The target is a STAS/SEC14 domain-containing protein from Actinomycetota.

Target sequence: MSGGWAWQEHSGIRYLVLDYRGLDDAGAQALLLESVEIIRAEPPGVRVLVHNDARLPSVEHARLAMDHGRTVYRPLRTKMAILGLPPVAVMGLRTFNAVAGGNRAAPFRDEEQAMKFLLAGADSAATA

Starting minibinder: SFDEAIKAELKEASKFIKMLKKYFSDDKEELKEYLKLFYEAVKDVLYDDDDDDDDYYYDGFTSDEADEFLSKLKKPIDKALKD

This is the structural model for those sequences.
């Protein structure tokens, strides 16, 4: 239940799990920064599943996430399904996506739907 | 129309700002910092990529529309901070 990261696999497709649940703000920022280095080390198109508590992140954490969205996730075409966001954060992300015209990071309430989003476009099994 | 699209996006942004105000009802400093972050992130999206690779994510508004959107976005932000 502690926060952390791990690679997982579904039907031969790898995805990175980022679990922020139970972390304090310092731990959450550390996990974000570590995950960015993991994503940078991979070929483009890393699929990420994010678990959150129903809490809004701190301003500093949100700033780091947005900065890395511009500098890491967008250029590397990282795809993120984000679970557990409180309604205010879901609204903000949807508003931001509507203005920006992108949706590679999407919020979900349902893990099954999050996984369908992440695995879309991966019809053939990837043998790493 | 463009005017209707700007109205729709401002309506959604206003809902978000009101939700943030409720969320941080006991912490106006945190609210202020979050609203500043939101405003700057929207501004960065609307302007930073117009010059390079703008069609994929960021070609929803003209420069004039972006100016208008940002100008009108300040009103609900200021209202939320006045309390």
């Amino acid at each position: 239940m502690s926060g952390g990261w791990a690679w997982q696999e579904h039907s031969g497709i790898r995805y990175l799990v980022l679990d922020y649940r139970g972390l304090d703000d310092a731990g959450a920022q550390a996990l974000l920064l570590e995950s960015v280095e993991i994503i940078r080390a991979e070929p483009p198109g890393v699929r990420v599943l994010v678990h959150n508590d129903a809490r809004l992140p701190s301003v500093e954490h949100a700033r780091l996430a947005m900065d890395h969205g511009r500098t890491v996730y967008r250029p590397l075409r990282t795809k993120m399904a984000i679970l557990g966001l409180p309604p205010v954060a879901v609204m903000g992300l949807r508003t931001f996506n509507a203005v920006a015209g992108g949706n590679r990071a999407a919020p979900f309430r349902d893990e099954e739907q999050a996984m369908k989003f992440l695995l879309a476009g991966a019809d053939s099994a990837a043998t790493a | 129309s463009f005017d209707e699209a700007i109205k729709a996006e401002l309506k959604e942004a206003s809902k978000f700002i009101k939700m943030l105000k409720k969320y941080f009802s006991d912490d106006k400093e945190e609210l202020k910092e979050y609203l500043k972050l939101f405003y700057e992130a929207v501004k960065d999206v609307l302007y930073d990529d117009d010059d390079d690779d703008d069609d994929y994510y960021y070609d929803g508004f003209t420069s004039d529309e972006a100016d208008e959107f940002l100008s009108k976005l300040k009103k609900p932000i200021d209202k939320a901070l006045k309390d």

All structures and outcomes here come from computational prediction, and none has been measured.

## Positions 37 and 44

What does Leu37→Val + Asp44→Phe do? In the binder's second helix, Leu37 lies against target Ala62, Arg63 and Met66, while Asp44 grazes target Arg70.

Predicted affinity decreases, and the variant has no reliable placement on the target. Valine may fall short of leucine's partners, but the lost charge at 44 could also matter.

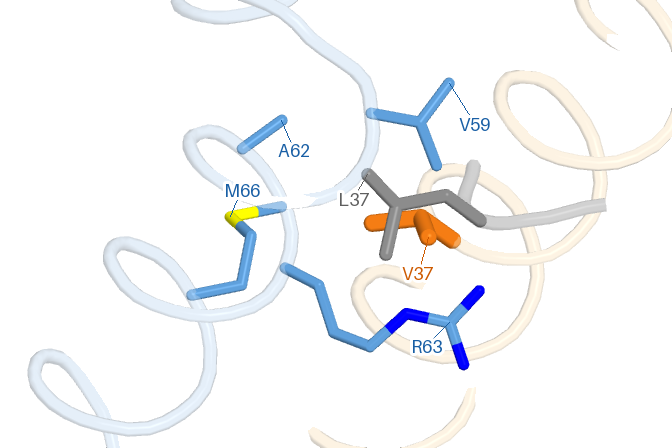
Leu37→Val near target Val59, Ala62, Arg63 and Met66, with the old side chain gray, the new one orange and target residues blue. Here and below, any dashes link polar atoms that lie close in one sampled model; the discussion ignores those that don't recur across predictions.

## Positions 16 and 37

How does Phe16→Asn + Leu37→Gln fare? Phe16, in the binder's first helix, covers target Val88, Met91 and Gly92, and Leu37 meets target Ala62, Arg63 and Met66.

The pair is predicted to be damaging, leaving the binding mode uncertain. Both substitutions put polar amides against largely nonpolar surface, probably a poor match.

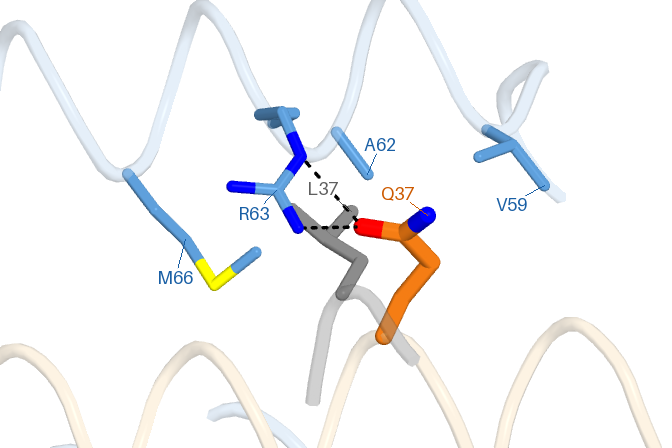
Leu37→Gln beside target Val59, Ala62, Arg63 and Met66.

## Position 41

What about Ala41→Ser? This small second-helix residue sits against target Met66 and Phe96.

The variant is expected to be a stronger binder and becomes the parent for further changes. Serine keeps both partners, while binder Leu37 loses touch with Met66. The contacts do not explain the gain.

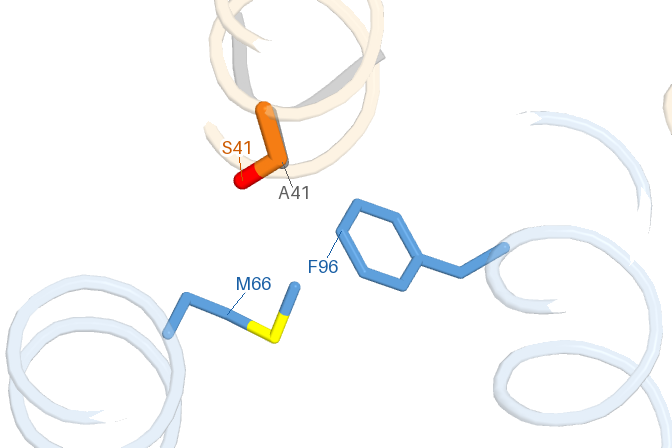
Ala41→Ser with target Met66 and Phe96.

## Positions 23 and 33

What follows from Tyr23→Phe + Glu33→Ala? Binder Tyr23 touches target Leu56 and Val88 and hydrogen-bonds to the Leu56 backbone. Glu33 contacts target Val59 and forms a salt bridge with Arg63.

Predicted affinity falls. The binder shifts, bringing Phe23 against target Val59, Ala62, Arg63 and Phe96, while Ala33 makes no lasting contact. The missing hydroxyl and carboxylate may have helped hold the original alignment.

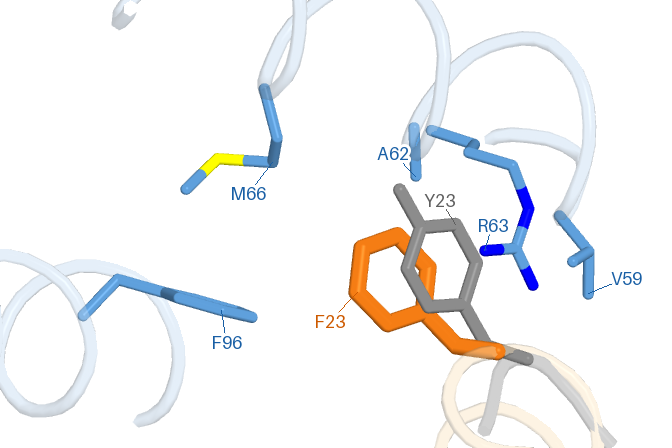
Tyr23→Phe with target Val59, Ala62, Arg63, Met66 and Phe96, the parent overlaid on the variant.

## Position 56

Does Tyr56→Trp make a difference? This binder loop residue has no consistent partner on the target.

The substitution is predicted to be tolerated, with little change, and is not kept. Tryptophan reaches target Arg104, but a contact from a presumably mobile loop may be worth little.

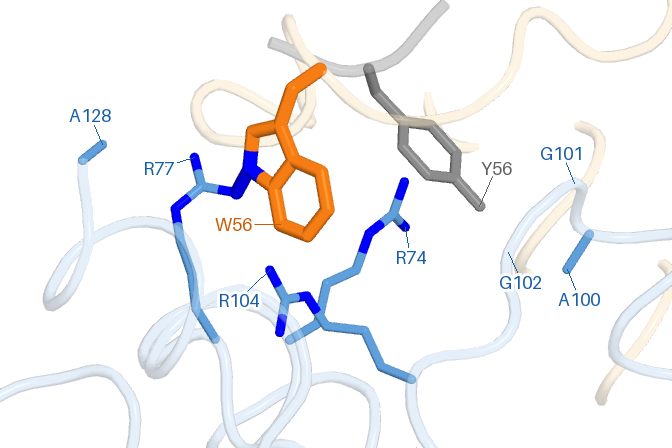
Tyr56→Trp near target Arg74, Arg77 and Arg104.

## Positions 13 and 19

What happens with Ala13→Gln + Met19→Val? In the binder's first helix, Ala13 brushes target Thr95, and Met19 spans target Pro87, Val88 and Met91.

A much weaker binder is expected, with no dependable docking position. Valine lacks methionine's flexible reach, and glutamine may crowd position 13; either could be responsible.

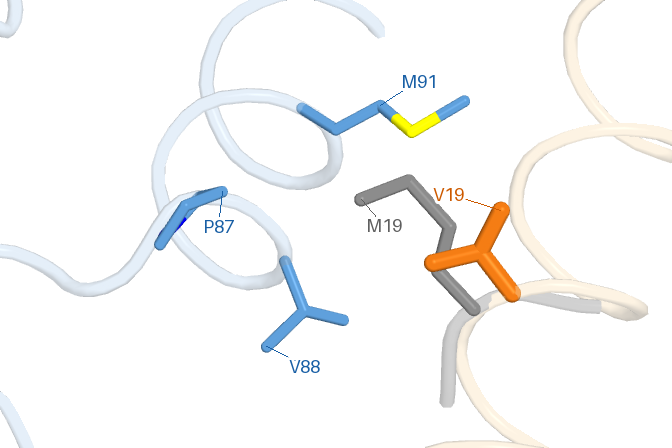
Met19→Val facing target Pro87, Val88 and Met91.

## Position 38

What is the effect of Phe38→Ser? The ring extends from the binder's second helix to target Thr95.

Predicted affinity drops sharply, and the complex is no longer well defined. With this substitution made alone, the ring clearly matters to the prediction. It probably fills space at the interface and may also brace the binder's helices.

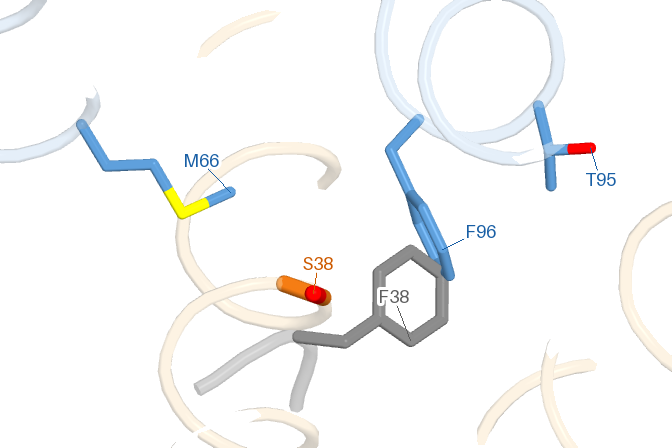
Phe38→Ser near target Met66, Thr95 and Phe96.

## Positions 20 and 41

How about Leu20→Ala + Ser41→Asn? Binder Leu20 rests on target Val88, and Ser41 on target Met66 and Phe96.

The combination is predicted to be damaging, and no clear binding arrangement emerges. Alanine may leave a gap, or asparagine may be too bulky for a site that accepts alanine and serine.

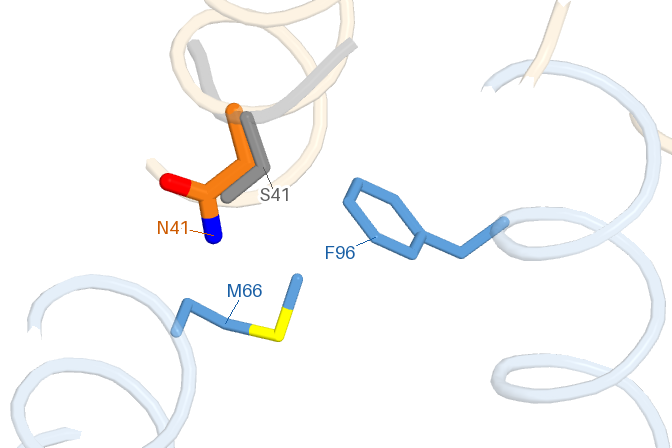
Ser41→Asn with target Met66 and Phe96, the variant overlaid on the parent.

## Positions 13 and 34

Where does Ala13→Phe + Tyr34→His lead? Binder Ala13 only skims target Thr95. Tyr34 contacts target Leu56, Pro57, Ser58, Val59 and Ala62, and hydrogen-bonds to the Pro57 backbone.

This variant is expected to be a far weaker binder, and its position is unresolved. Histidine probably cannot match tyrosine's reach along the target loop, though added bulk at 13 is again a suspect.

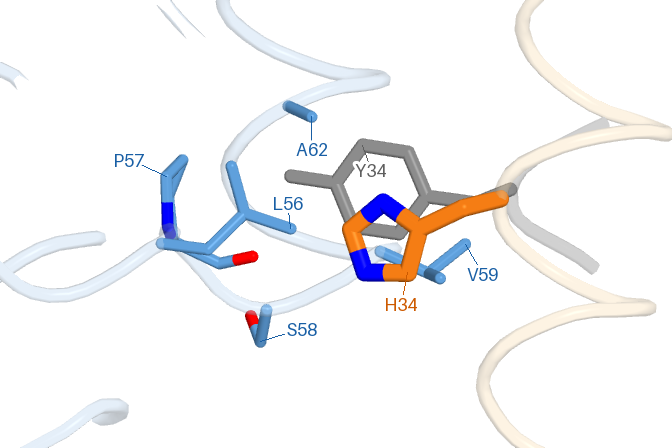
Tyr34→His against target Leu56, Pro57, Ser58, Val59 and Ala62.

## Positions 46 and 69

What comes of Leu46→Met + Phe69→Met? These residues, from the binder's second and third helices, both press against target Val99.

Predicted affinity decreases. Met69 keeps the contact and binder Val42 gains it, but Met46 hardly reaches. Flexible methionines may enclose the valine less snugly.

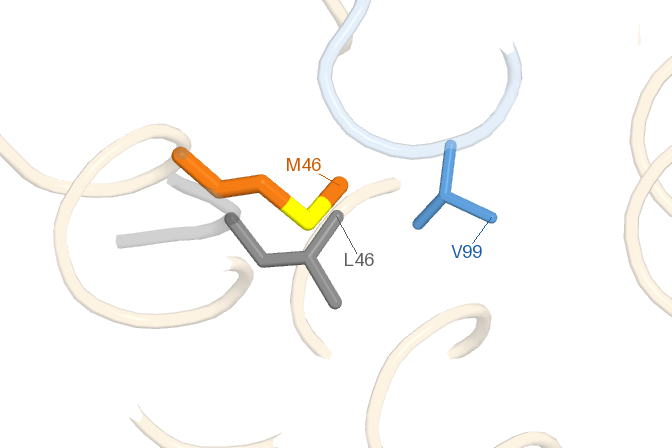
Leu46→Met beside target Val99.

## Positions 12 and 56

What does Glu12→Arg + Tyr56→Glu bring? Glu12, in the binder's first helix, lightly touches target Met91 and Thr95, while Tyr56 has no steady partner.

The pair is predicted to be advantageous, and both substitutions enter the parent. Arg12 lies along target Met91, Arg94 and Thr95, and Glu56 just reaches target Arg77. Arginine's long side chain plausibly adds buried surface, and glutamate may suit the nearby positive charge, but their contributions are not separated.

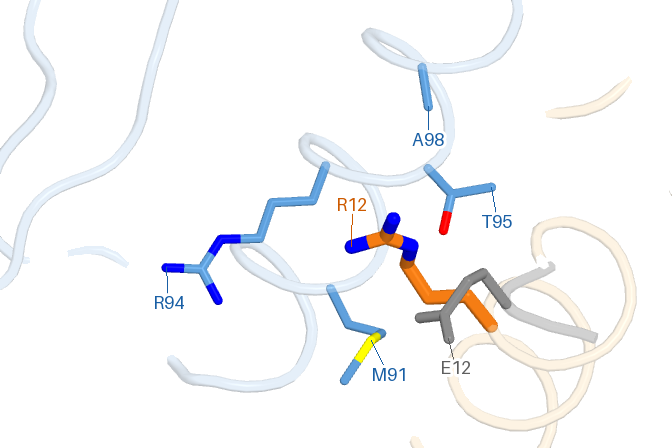
Glu12→Arg with target Met91, Arg94, Thr95 and Ala98.

## Position 12

How does Arg12→Ile compare? The binder's arginine stretches across target Met91, Arg94 and Thr95.

The variant is expected to be a weaker binder. Ile12 retains only Thr95, and a new salt bridge from binder Asp48 to target Arg74 does not compensate. Reach seems more useful here than hydrophobicity alone.

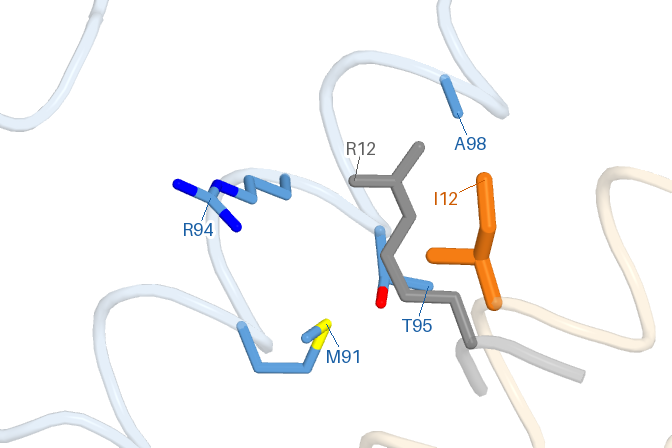
Arg12→Ile with target Met91, Arg94, Thr95 and Ala98.

## Position 57

Does Tyr57→Asp change anything? In the parent, this binder loop residue makes glancing contact with target Gly102 and Arg104.

Predicted affinity stays about level, so the parent stands. Asp57 has no regular partner, while binder Tyr34 picks up contact with target Pro57. The ring at 57 appears to contribute little.

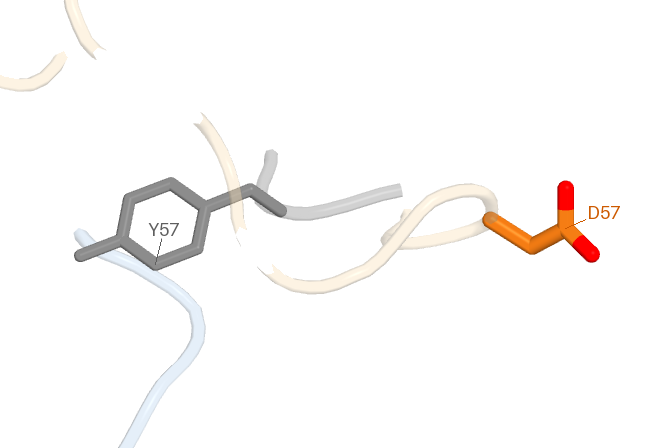
Tyr57→Asp, the parent overlaid on the variant, with no target residue close enough to draw.

## Positions 42 and 57

What about Val42→Ile + Tyr57→Phe? Val42, in the binder's second helix, contacts target Phe96, and Tyr57 brushes target Gly102 and Arg104.

Predicted affinity increases, and this variant becomes the parent. Ile42 stays on Phe96, and Phe57 skims target Gly101 and Gly102. Elsewhere, binder Glu30 hydrogen-bonds to the target's Val59 backbone, Tyr34 meets target Pro57, and Phe38 reaches target Gly92. Isoleucine's extra carbon may improve the fit, although neither substitution was tested alone.

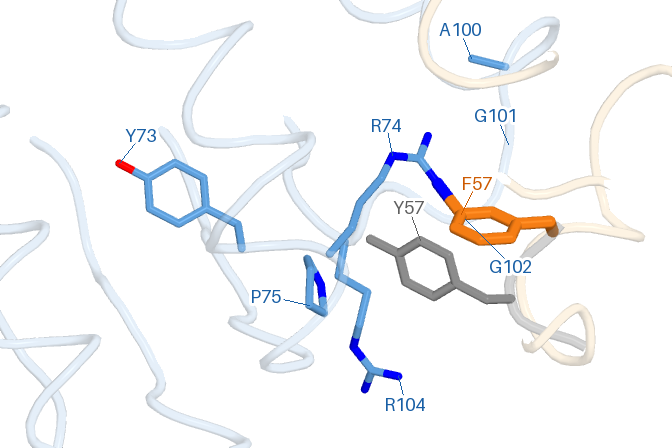
Tyr57→Phe near target Tyr73, Arg74, Gly101, Gly102 and Arg104.

## Positions 56 and 69

How does Glu56→Arg + Phe69→Ile turn out? Binder Glu56 now has no persistent contact, while Phe69 lies over target Thr95 and Val99.

The pair is predicted to be severely damaging. Arg56 grazes target Val99 and Ala100, and Ile69 loses its hold on the target. Despite new contacts elsewhere, binder Arg12 parts from target Arg94, and the Glu33 salt bridge to target Arg63 breaks. Losing the ring is a likely cause, but positive charge near the target's arginines may also hurt.

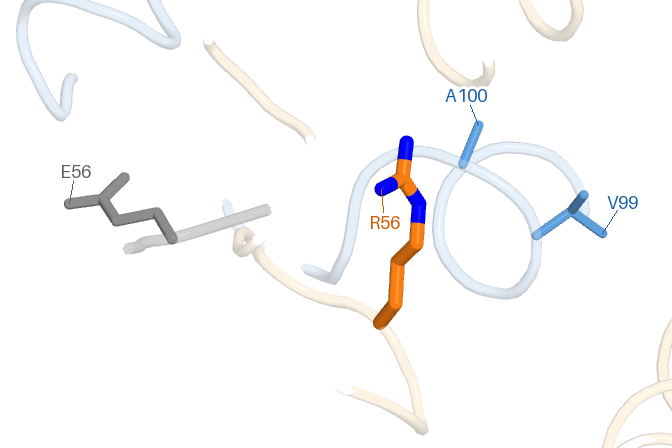
Glu56→Arg with target Val99 and Ala100, the parent overlaid on the variant.

## Positions 12 and 60

What results from Arg12→His + Gly60→Asn? Binder Arg12 contacts target Met91, Arg94 and Thr95, and here hydrogen-bonds to the Arg94 backbone. Gly60, in the binder's loop, skirts target Ala98, Val99 and Gly101.

Predicted affinity falls steeply. The binder docks differently, with His12 against target Leu56 and Pro86, and Asn60 out of steady contact. Histidine may be too short, as isoleucine seemed to be, or the loop may need glycine's flexibility.

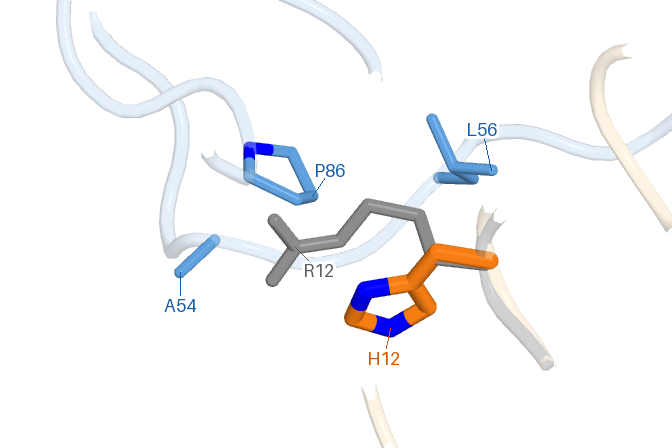
Arg12→His with target Ala54, Leu56 and Pro86, the parent overlaid on the variant.

## Position 49

What does Asp49→Ala do? This binder loop residue began in a salt bridge with target Arg74 but now only brushes it.

The substitution is predicted to be tolerated, without gain, and is not kept. Ala49 has no stable contact, suggesting that this charge pair adds little.

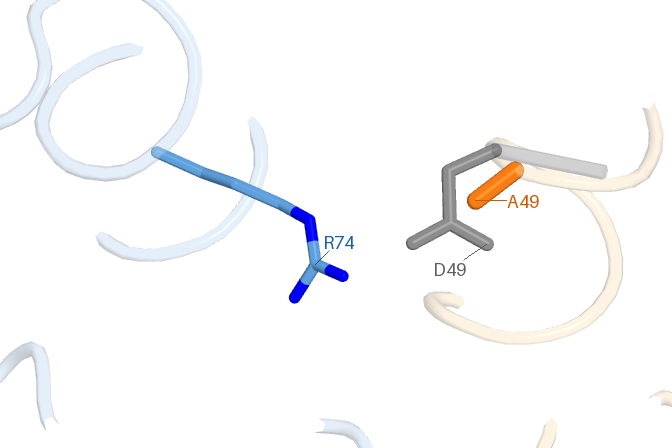
Asp49→Ala near target Arg74.

## What the target wants

The best design carries Glu12→Arg + Ala41→Ser + Val42→Ile + Tyr56→Glu + Tyr57→Phe. It is expected to be a much stronger binder than the start, with a confidently modelled interface.

Final sequence: SFDEAIKAELKRASKFIKMLKKYFSDDKEELKEYLKLFYESIKDVLYDDDDDDDDEFYDGFTSDEADEFLSKLKKPIDKALKD

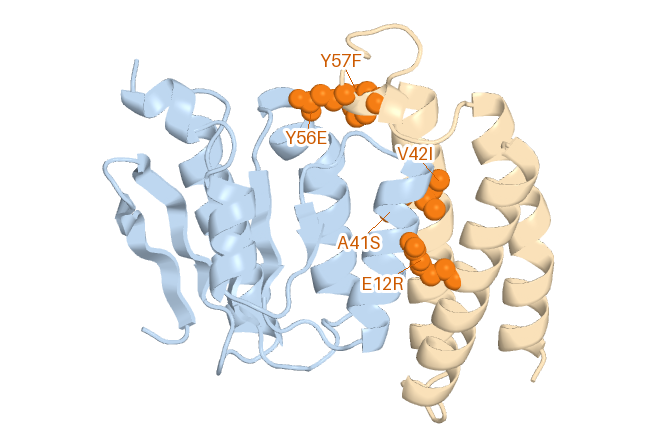
The final complex, with the target pale blue, the binder pale orange and side chains that differ from the start as orange spheres.

The predictions favor broad nonpolar coverage of the target's helices. Binder Phe16, Met19 and Leu20 gather around target Val88, while Phe38 and Phe69 cover target Thr95. Leu37 meets target Met66, Ile42 meets target Phe96, and a small serine suits position 41, which touches both. The evidence is most direct for Phe38 and Ser41, since the others changed only in pairs.

Around this core, the models favor a long arginine at binder position 12, tyrosines at 23 and 34 that hydrogen-bond to the target's backbone at Leu56 and Pro57, and acidic Glu33 and Asp48 facing target Arg63 and Arg70. Binder loop positions 49, 56 and 57 look more permissive, although arginine at 56 is suspect.

The predictions argue against shrinking the large nonpolar side chains or making them polar, shortening Arg12 and, more tentatively, adding bulk at 13 or 41 or replacing Gly60.